# Side-chain swaps in a helical minibinder against a nucleotidyltransferase domain-containing protein

A site built largely from loops poses an awkward chemical problem: a binder must cover exposed nonpolar side chains while accommodating the backbone groups and charges among them. The target here, a nucleotidyltransferase domain-containing protein from Actinomycetes, presents such loops beside a short helix bearing tryptophan, leucine and arginine.

Target sequence: MIRAVWNGVVLAEAERTVSVEGNHYFPPDSLRREYFTDGSTRTLCPWKGVARYYDVTVEGQTYADAAWYYPNPTPLARKIRGYVAFWPGVGIERVETPADVLGSTEHGAATNTPKRSWWRSLLGREA

The starting design is a 64-residue minibinder that meets this surface with two helices.

Starting sequence: SEDIEELENLERKMKKYSYELLEDIKKNYGDDPQLERQFHREFRGYSRFFRETLREMREEEARQ

Predicted complex (target, then binder):
């Protein structure tokens, strides 16, 4: 279970995310949408497409442009169509389910080495 | 090698899709200097990434 957390609330929670360039992309149905408002900011990644942004508001405090997604990605990024990633002010947490239990600290750690080989995942296979 | 060839193919696809994306943005959003500046900045970053990574991979292959 992976969570995006800001100002003491869970903004998104999913069993799986897609990792691209070190960002966790959450399924669109994993968002607690009451905290999200459409923003007007757009940015461009040449291979992912045009990003649209959400502002996130919790208890009257707003984090402008805290999250982004690609509604119409290029074919290279179709795996993350509509998926939502978060700017570093939003904390990303791994939470084990009760059934996963007990191990001390190796939750996700063994595979978290950010590789200069991120591009291999675009080819459908990690070497 | 196979990895070098695959990265070269990825570079070609990324370049192709990037220029198609830029044309689509102009058509759908009109002229937006800020998006165009960001396109060129990001595109230069990815171009450098491919050039450097391919060089490193070719050097690694030559040592074997």
């Amino acid at each position: 279970m992976i969570r995006a957390v800001w100002n003491g609330v869970v903004l998104a929670e999913a069993e799986r995310t897609v990792s691209v360039e070190g960002n966790h992309y959450f399924p669109p149905d994993s968002l607690r949408r009451e905290y999200f408002t459409d923003g007007s900011t757009r940015t461009l990644c040449p291979w992912k497409g045009v990003a649209r942004y959400y502002d996130v508001t919790v208890e009257g405090q707003t984090y402008a442009d805290a999250a982004w997604y690609y509604p119409n990605p290029t074919p290279l990024a179709r795996k993350i169509r509509g998926y939502v990633a978060f700017w570093p002010g939003v904390g990303i947490e791994r939470v084990e389910t009760p059934a996963d239990v007990l191990g001390s600290t190796e939750h996700g750690a063994a595979t978290n080495t950010p590789k200069r080989s991120w591009w291999r995942s675009l080819l459908g296979r990690e070497a | 090698s196979e990895d070098i060839e695959e990265l070269e193919n990825l570079e070609r696809k990324m370049k192709k899709y990037s220029y198609e994306l830029l044309e689509d943005i102009k058509k759908n959003y009109g002229d937006d200097p800020q998006l165009e500046r960001q396109f060129h900045r990001e595109f230069r970053g990815y171009s450098r990434f491919f050039r450097e990574t391919l060089r490193e991979m070719r050097e690694e292959e030559a040592r074997q």

All structures and outcomes described here are computed from models of the interface, and none is measured. Each mutant is made from, and compared with, the best design so far, called the baseline.

## The edge of the target helix

The D3E form of the binder is predicted to grip the target about as tightly as the starting design. Asp3, near the beginning of binder helix 1, forms a salt bridge with target Arg120. Glutamate keeps that pairing, and its extra methylene lets it reach target Trp119. The added contact brings no evident benefit, and Asp3 stays.

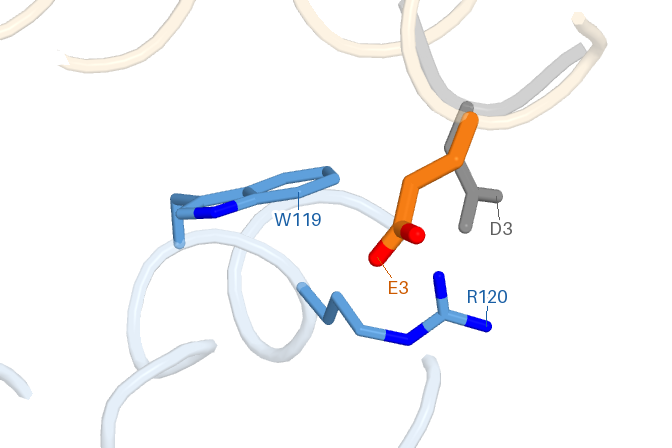
The D3E swap beside target Trp119 and Arg120, with the old side chain in gray, the new one in orange and target residues in blue. Throughout, dashed lines are the polar contacts of just the one model drawn; the text goes by what most predictions agree on, which may be fewer bonds.

## The loop around target Pro46

Introduced into the binder, Y46R lowers the predicted affinity. Tyr46, on binder helix 2, hydrogen-bonds to target Glu21 and Trp47 and also lies against Cys45, Pro46 and Trp118. Arginine could in principle pair with the glutamate, but the mutant cannot be placed reliably. The site probably prefers a flat ring with a polar tip to a flexible cation, and the tyrosine is retained.

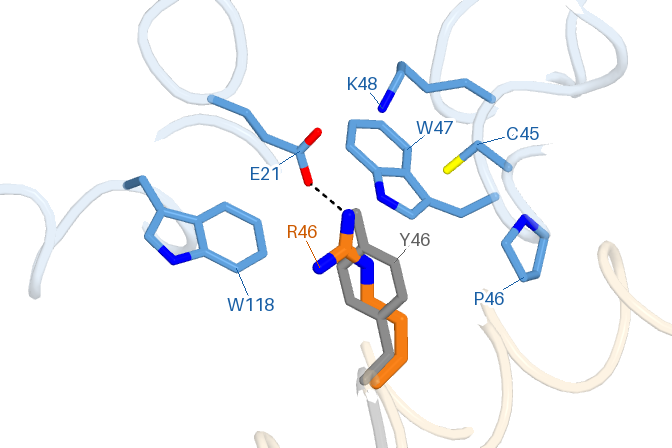
The Y46R swap, with target Glu21, Pro46, Trp47 and Trp118 among the residues drawn.

Y29R/F39I is predicted to be a far worse binder. In the baseline, binder Tyr29 has no persistent target contact, whereas Phe39 on helix 2 covers target Leu44 and Pro46. The mutant's pose is uncertain, so its contacts cannot be read. Loss of the broad ring over the loop is a plausible cause, although the new arginine may also contribute. Neither swap is kept.

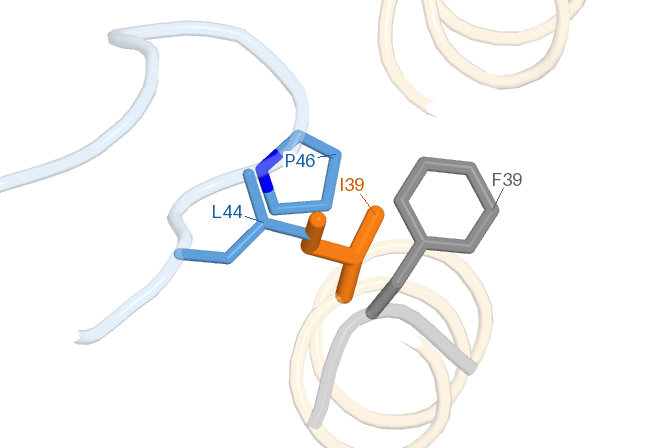
The F39I swap near target Leu44 and Pro46, with the mutant superimposed on the baseline pose.

The F43R form is expected to hold the target about as firmly as the baseline. Binder Phe43 rests on target Pro46, which the arginine only grazes. Elsewhere, binder Lys13 gains contact with target Leu76, and binder Ser18 loses its hydrogen bond to the target backbone. Either this ring matters little or the changes offset one another. The baseline stands.

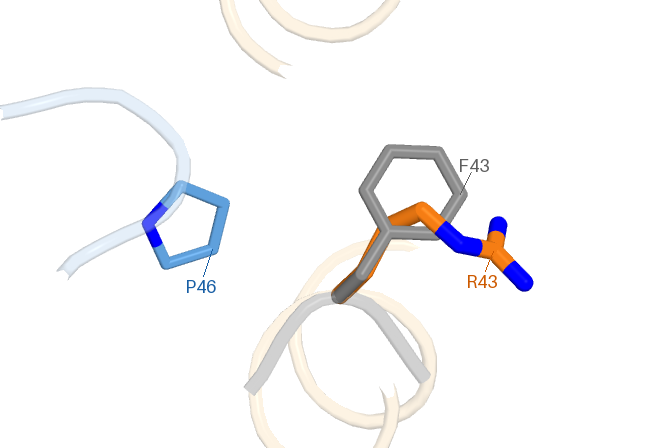
The F43R swap next to target Pro46.

With S18F, the computed affinity falls sharply. Ser18, on binder helix 1, sits against target Pro46 and hydrogen-bonds to its backbone, and no dependable pose emerges with phenylalanine in its place. Because F43R loses the same bond at little cost, crowding of the loop by the large ring is the likelier explanation. The swap is discarded.

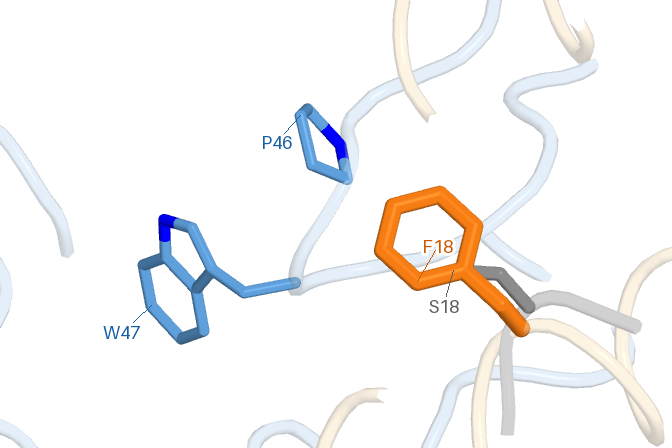
The S18F swap with target Pro46 and Trp47.

E6V/S18I is also modelled as a much poorer binder. It replaces binder Glu6, which touches target Leu123, and puts a branched hydrocarbon where Ser18 meets the loop. Again the new contacts cannot be assigned with confidence. The result agrees with a shortage of room at binder position 18, though an effect of the valine cannot be excluded. Both original residues remain.

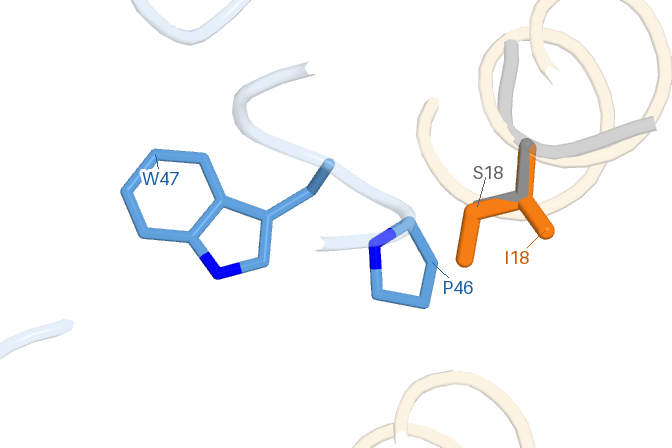
The S18I swap near target Pro46 and Trp47, with the mutant superimposed on the baseline pose.

The M14F form is predicted to grip the target far more tightly. Met14, on binder helix 1, lies between target Trp47 and Leu76, whereas phenylalanine contacts Pro46 and Trp47. Aromatic rings generally pair well with proline and tryptophan, and a stiffer side chain gives up less freedom on binding, so the gain probably reflects a closer fit to this loop. M14F enters the baseline.

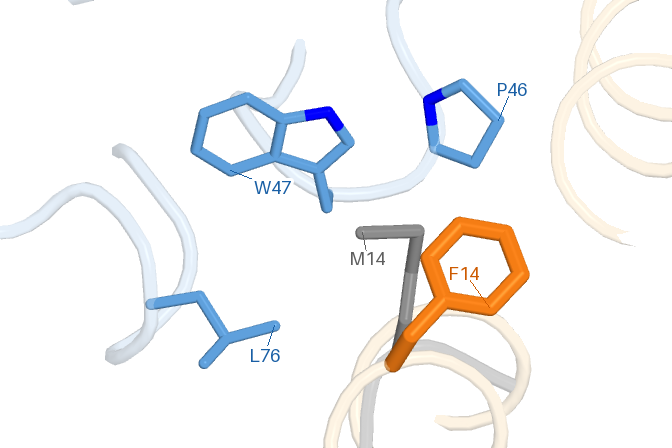
The M14F swap among target Pro46, Trp47 and Leu76.

## The flanks at target Trp118, Trp119 and Leu44

Introduced into this baseline, D3E leaves the predicted affinity essentially conserved. Binder Asp3 now touches target Trp119 and pairs with both Arg120 and Arg125, while glutamate keeps only the Arg120 bridge. The other contacts therefore seem to be worth little, and the swap is not adopted.

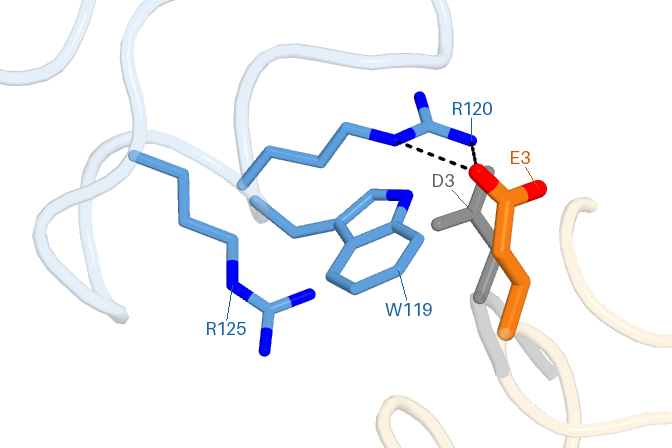
The D3E swap with target Trp119, Arg120 and Arg125.

L35F/F49I is predicted to be a neutral change. Early in binder helix 2, Leu35 touches target Thr43, and its replacement instead reaches Arg42, Leu44 and Val50. Farther along, binder Phe49 spans target Arg116, Trp118 and Trp119, of which isoleucine retains only Trp118. Binder Leu10 also leaves target Leu76. A gain on one flank may balance a loss on the other, or both may be minor. Neither swap is carried forward.

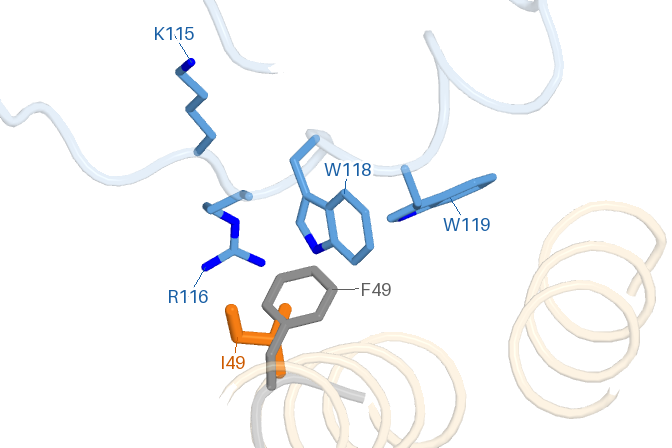
The F49I swap beside target Lys115, Arg116, Trp118 and Trp119.

The G45R/F49M form holds the target more tightly in the predictions. Binder position 45 makes no lasting contact with either residue, and Met49 keeps only Trp118 of the target partners of Phe49. Binder Glu6 gains target Trp119 and a salt bridge to Arg120, and binder Tyr29 reaches target Arg42. Meanwhile, binder Leu21 and Tyr46 lose target Leu44 and Trp118, respectively. These mixed shifts do not clearly explain the gain. Replacing glycine may steady helix 2, but neither swap is tested alone, and both join the baseline.

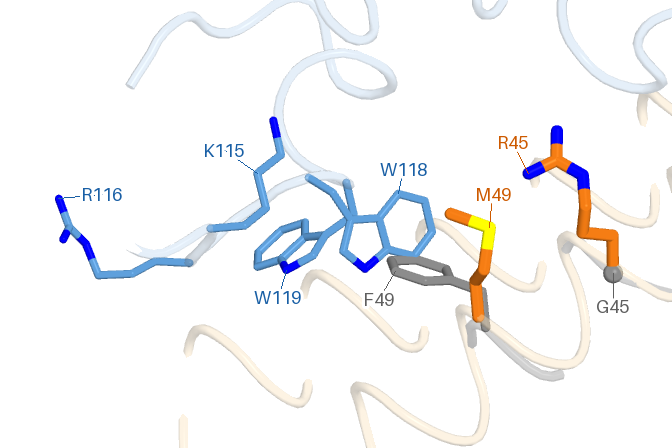
The G45R/F49M swaps with target Lys115, Arg116, Trp118 and Trp119.

Introducing I25V improves the computed affinity. Ile25, late in binder helix 1, contacts target Leu44 and Val50, while valine, one carbon smaller, touches only Leu44. Binder Leu21 and Leu35 now also meet that target leucine, although the bridge from binder Glu6 to target Arg120 and the contact from binder Tyr29 to target Arg42 disappear. The smaller side chain may let both helices settle around target Leu44. Val25 is carried forward.

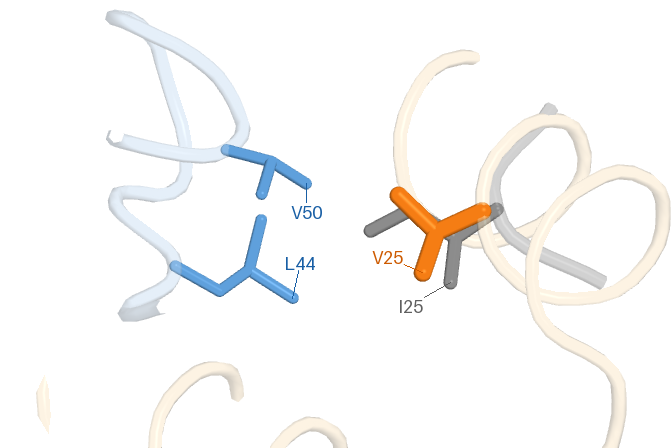
The I25V swap next to target Leu44 and Val50.

## Target Leu76 and the neighboring helix

K13Y probably makes little difference to predicted binding. Lys13, on binder helix 1, lies against target Leu76, presumably through its methylene chain, whereas tyrosine scarcely reaches it. The ring appears to find no useful surface here, and the lysine stays.

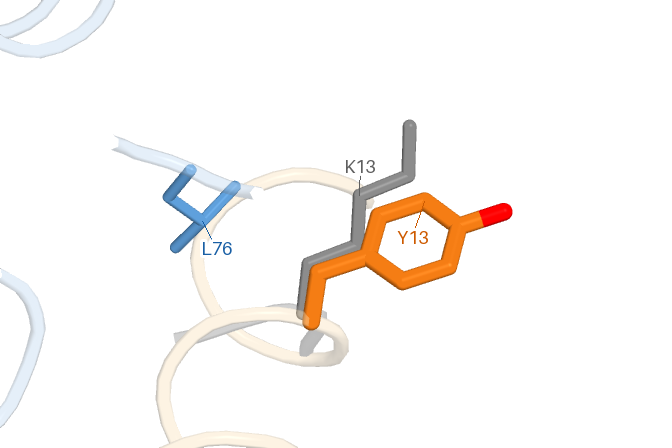
The K13Y swap beside target Leu76.

The T53I form is modelled as gripping about as tightly as the baseline. Thr53, on binder helix 2, touches target Arg116 and hydrogen-bonds to Trp118. Isoleucine has no hydroxyl and rests against target Trp119 instead, while binder Tyr46 gains a hydrogen bond to target Lys48. The exchange looks roughly even and is not kept.

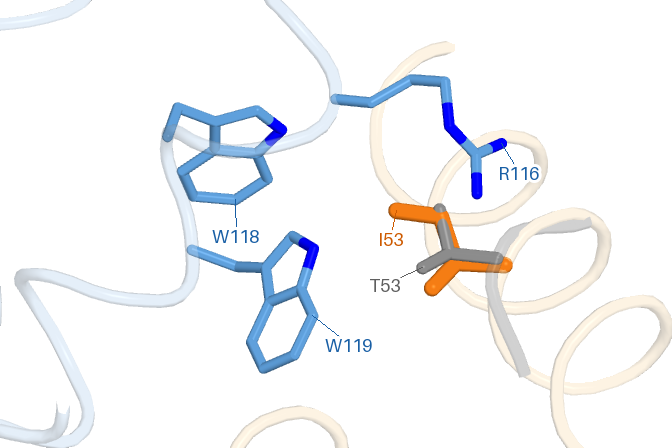
The T53I swap with target Arg116, Trp118 and Trp119.

In the current baseline, D3E again conserves the expected affinity. Both acids touch target Trp119 and pair with Arg120, and the mutant adds a contact between binder Met57 and the same tryptophan. The flexible arginine can probably accommodate either side-chain length. Asp3 remains.

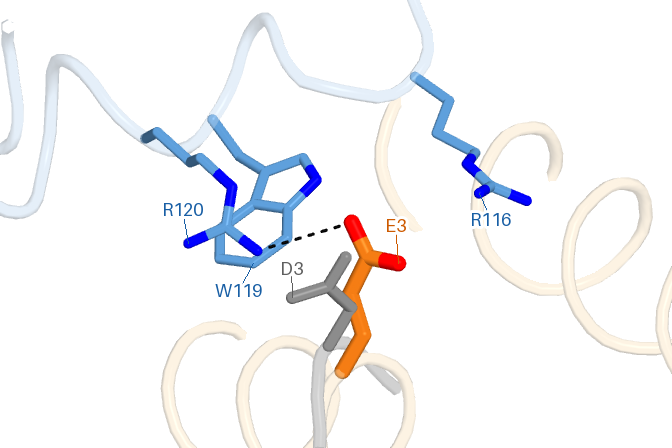
The D3E swap near target Arg116, Trp119 and Arg120.

## The central loop and its rim

F14L/F43I is predicted to bind far more weakly. Binder Leu14 contacts target Trp47 and Leu76, as methionine does in the starting design, and gives up Pro46. Binder Ile43 still touches that proline. The hydrogen bond from binder Ser18 is lost, as is the contact between binder Val25 and target Leu44. Given the benefit of M14F and the tolerance of F43R, removal of the Phe14 ring is the likelier cause, though this pair does not isolate it. The baseline is unchanged.

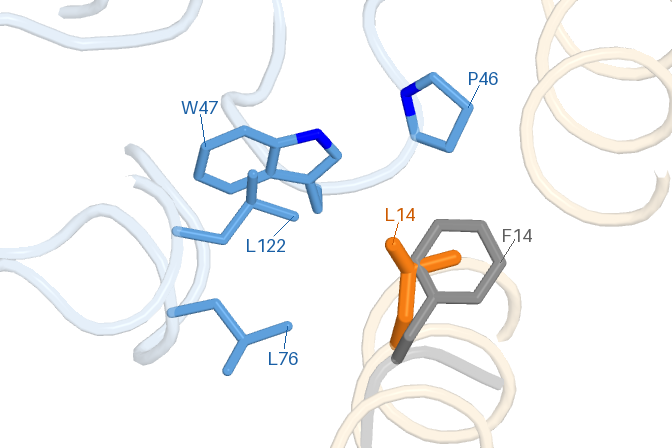
The F14L swap among target Pro46, Trp47, Leu76 and Leu122.

The D3E/H40Y form has much the same predicted grip as the baseline. Binder Glu3 preserves the contacts with target Trp119 and Arg120, and neither histidine nor tyrosine at binder position 40 engages the target consistently. Binder Leu10 and Lys13 both part from target Leu76 without apparent cost. Neither swap is retained.

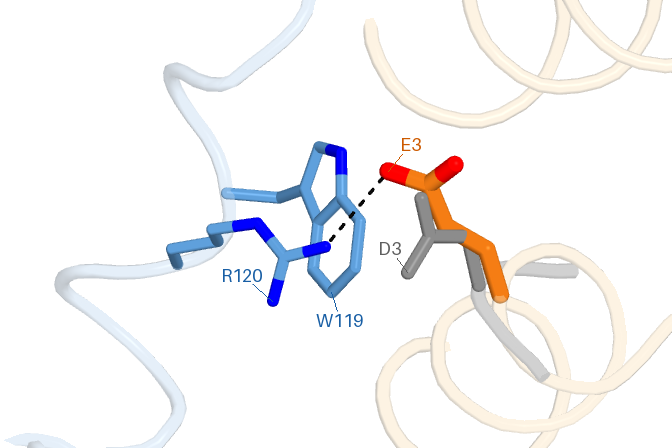
The D3E swap alongside target Trp119 and Arg120.

Placed in the binder, K13L gives a modelled affinity that is nearly unchanged. Leucine only brushes target Leu76, where lysine makes fuller contact. As with tyrosine, a more hydrophobic side chain seems to offer nothing when so little of it meets the target, and Lys13 is kept.

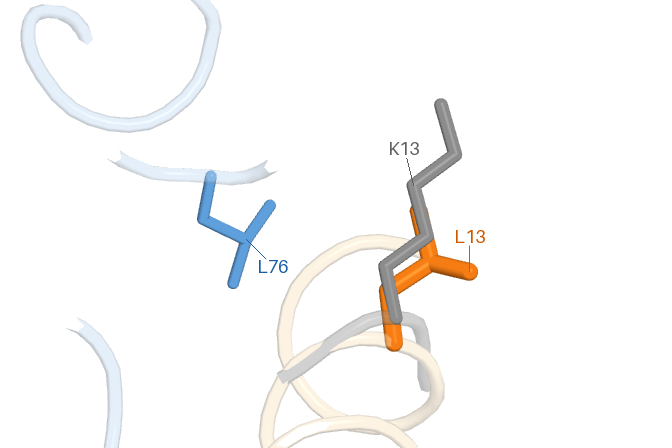
The K13L swap next to target Leu76.

M49D is computed to be a roughly neutral swap. Binder Met49 touches target Pro114 and Trp118, while aspartate keeps only the tryptophan, and binder Asp3 loses contact with target Trp119. Tolerance of a short, charged residue suggests that position 49 is partly exposed and depends little on hydrophobic burial. Methionine stays.

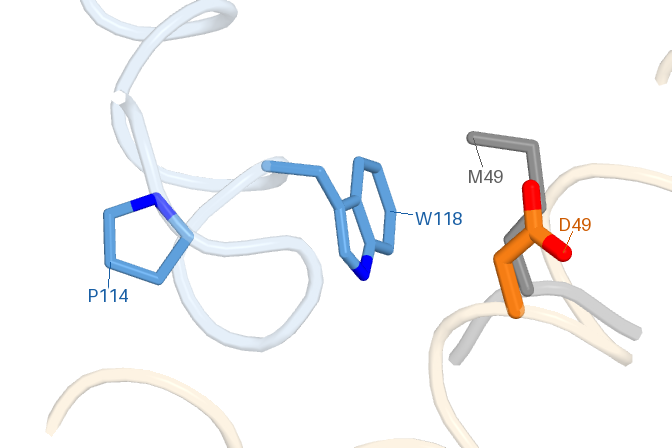
The M49D swap with target Pro114 and Trp118.

The Y17L form is predicted to hold the target about as well as the baseline. Tyr17, on binder helix 1, covers target Thr74, Pro75 and Leu76, and leucine reaches the same residues. Binder Asp3 and Leu10 lose contact with target Trp119 and Leu76, respectively. Nonpolar bulk appears sufficient at position 17, but the swap offers no advantage and is not adopted.

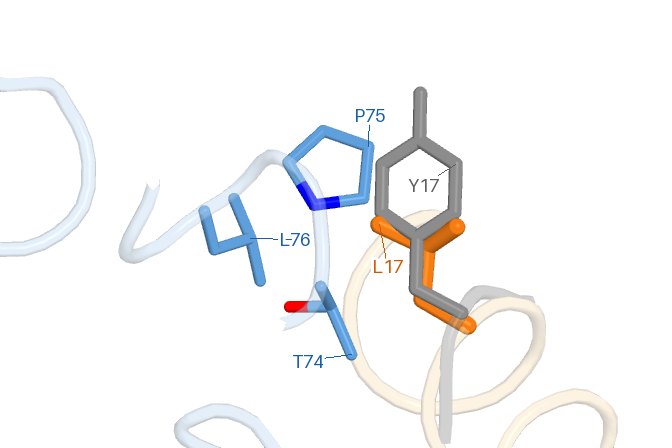
The Y17L swap beside target Thr74, Pro75 and Leu76.

## The interface as a whole

The highest-ranked design in the series carries M14F/I25V/G45R/F49M. It is predicted to bind far better than the starting design, and its interface is modelled with confidence.

Final sequence: SEDIEELENLERKFKKYSYELLEDVKKNYGDDPQLERQFHREFRRYSRMFRETLREMREEEARQ

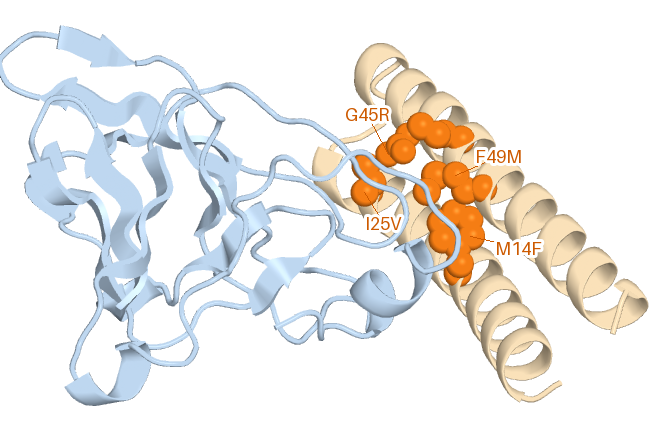
The whole final complex, with the target in pale blue, the binder in pale orange and the side chains that differ from the start as orange spheres.

The predictions favor a binder that closely encloses the target loop from Leu44 to Trp47. On helix 1, this means phenylalanine at position 14 against target Pro46 and Trp47, a small residue such as serine at 18 beside the loop backbone, and valine rather than isoleucine at 25 next to target Leu44. On helix 2, they favor Tyr46 for its hydrogen bonds to target Glu21 and Trp47, and probably the ring of binder Phe39 over the loop. Binder Arg45 and Met49 are favored as a pair, with their separate contributions unresolved.

Binder positions 3, 13, 17, 49 and 53 are more permissive, each accepting a single swap with little predicted effect, as does position 43 with arginine. Extra contacts along the target helix do not reliably help. The changes to avoid are bulk at binder position 18 and arginine in place of Tyr46, along with aliphatic side chains in place of Phe14 and, less certainly, Phe39.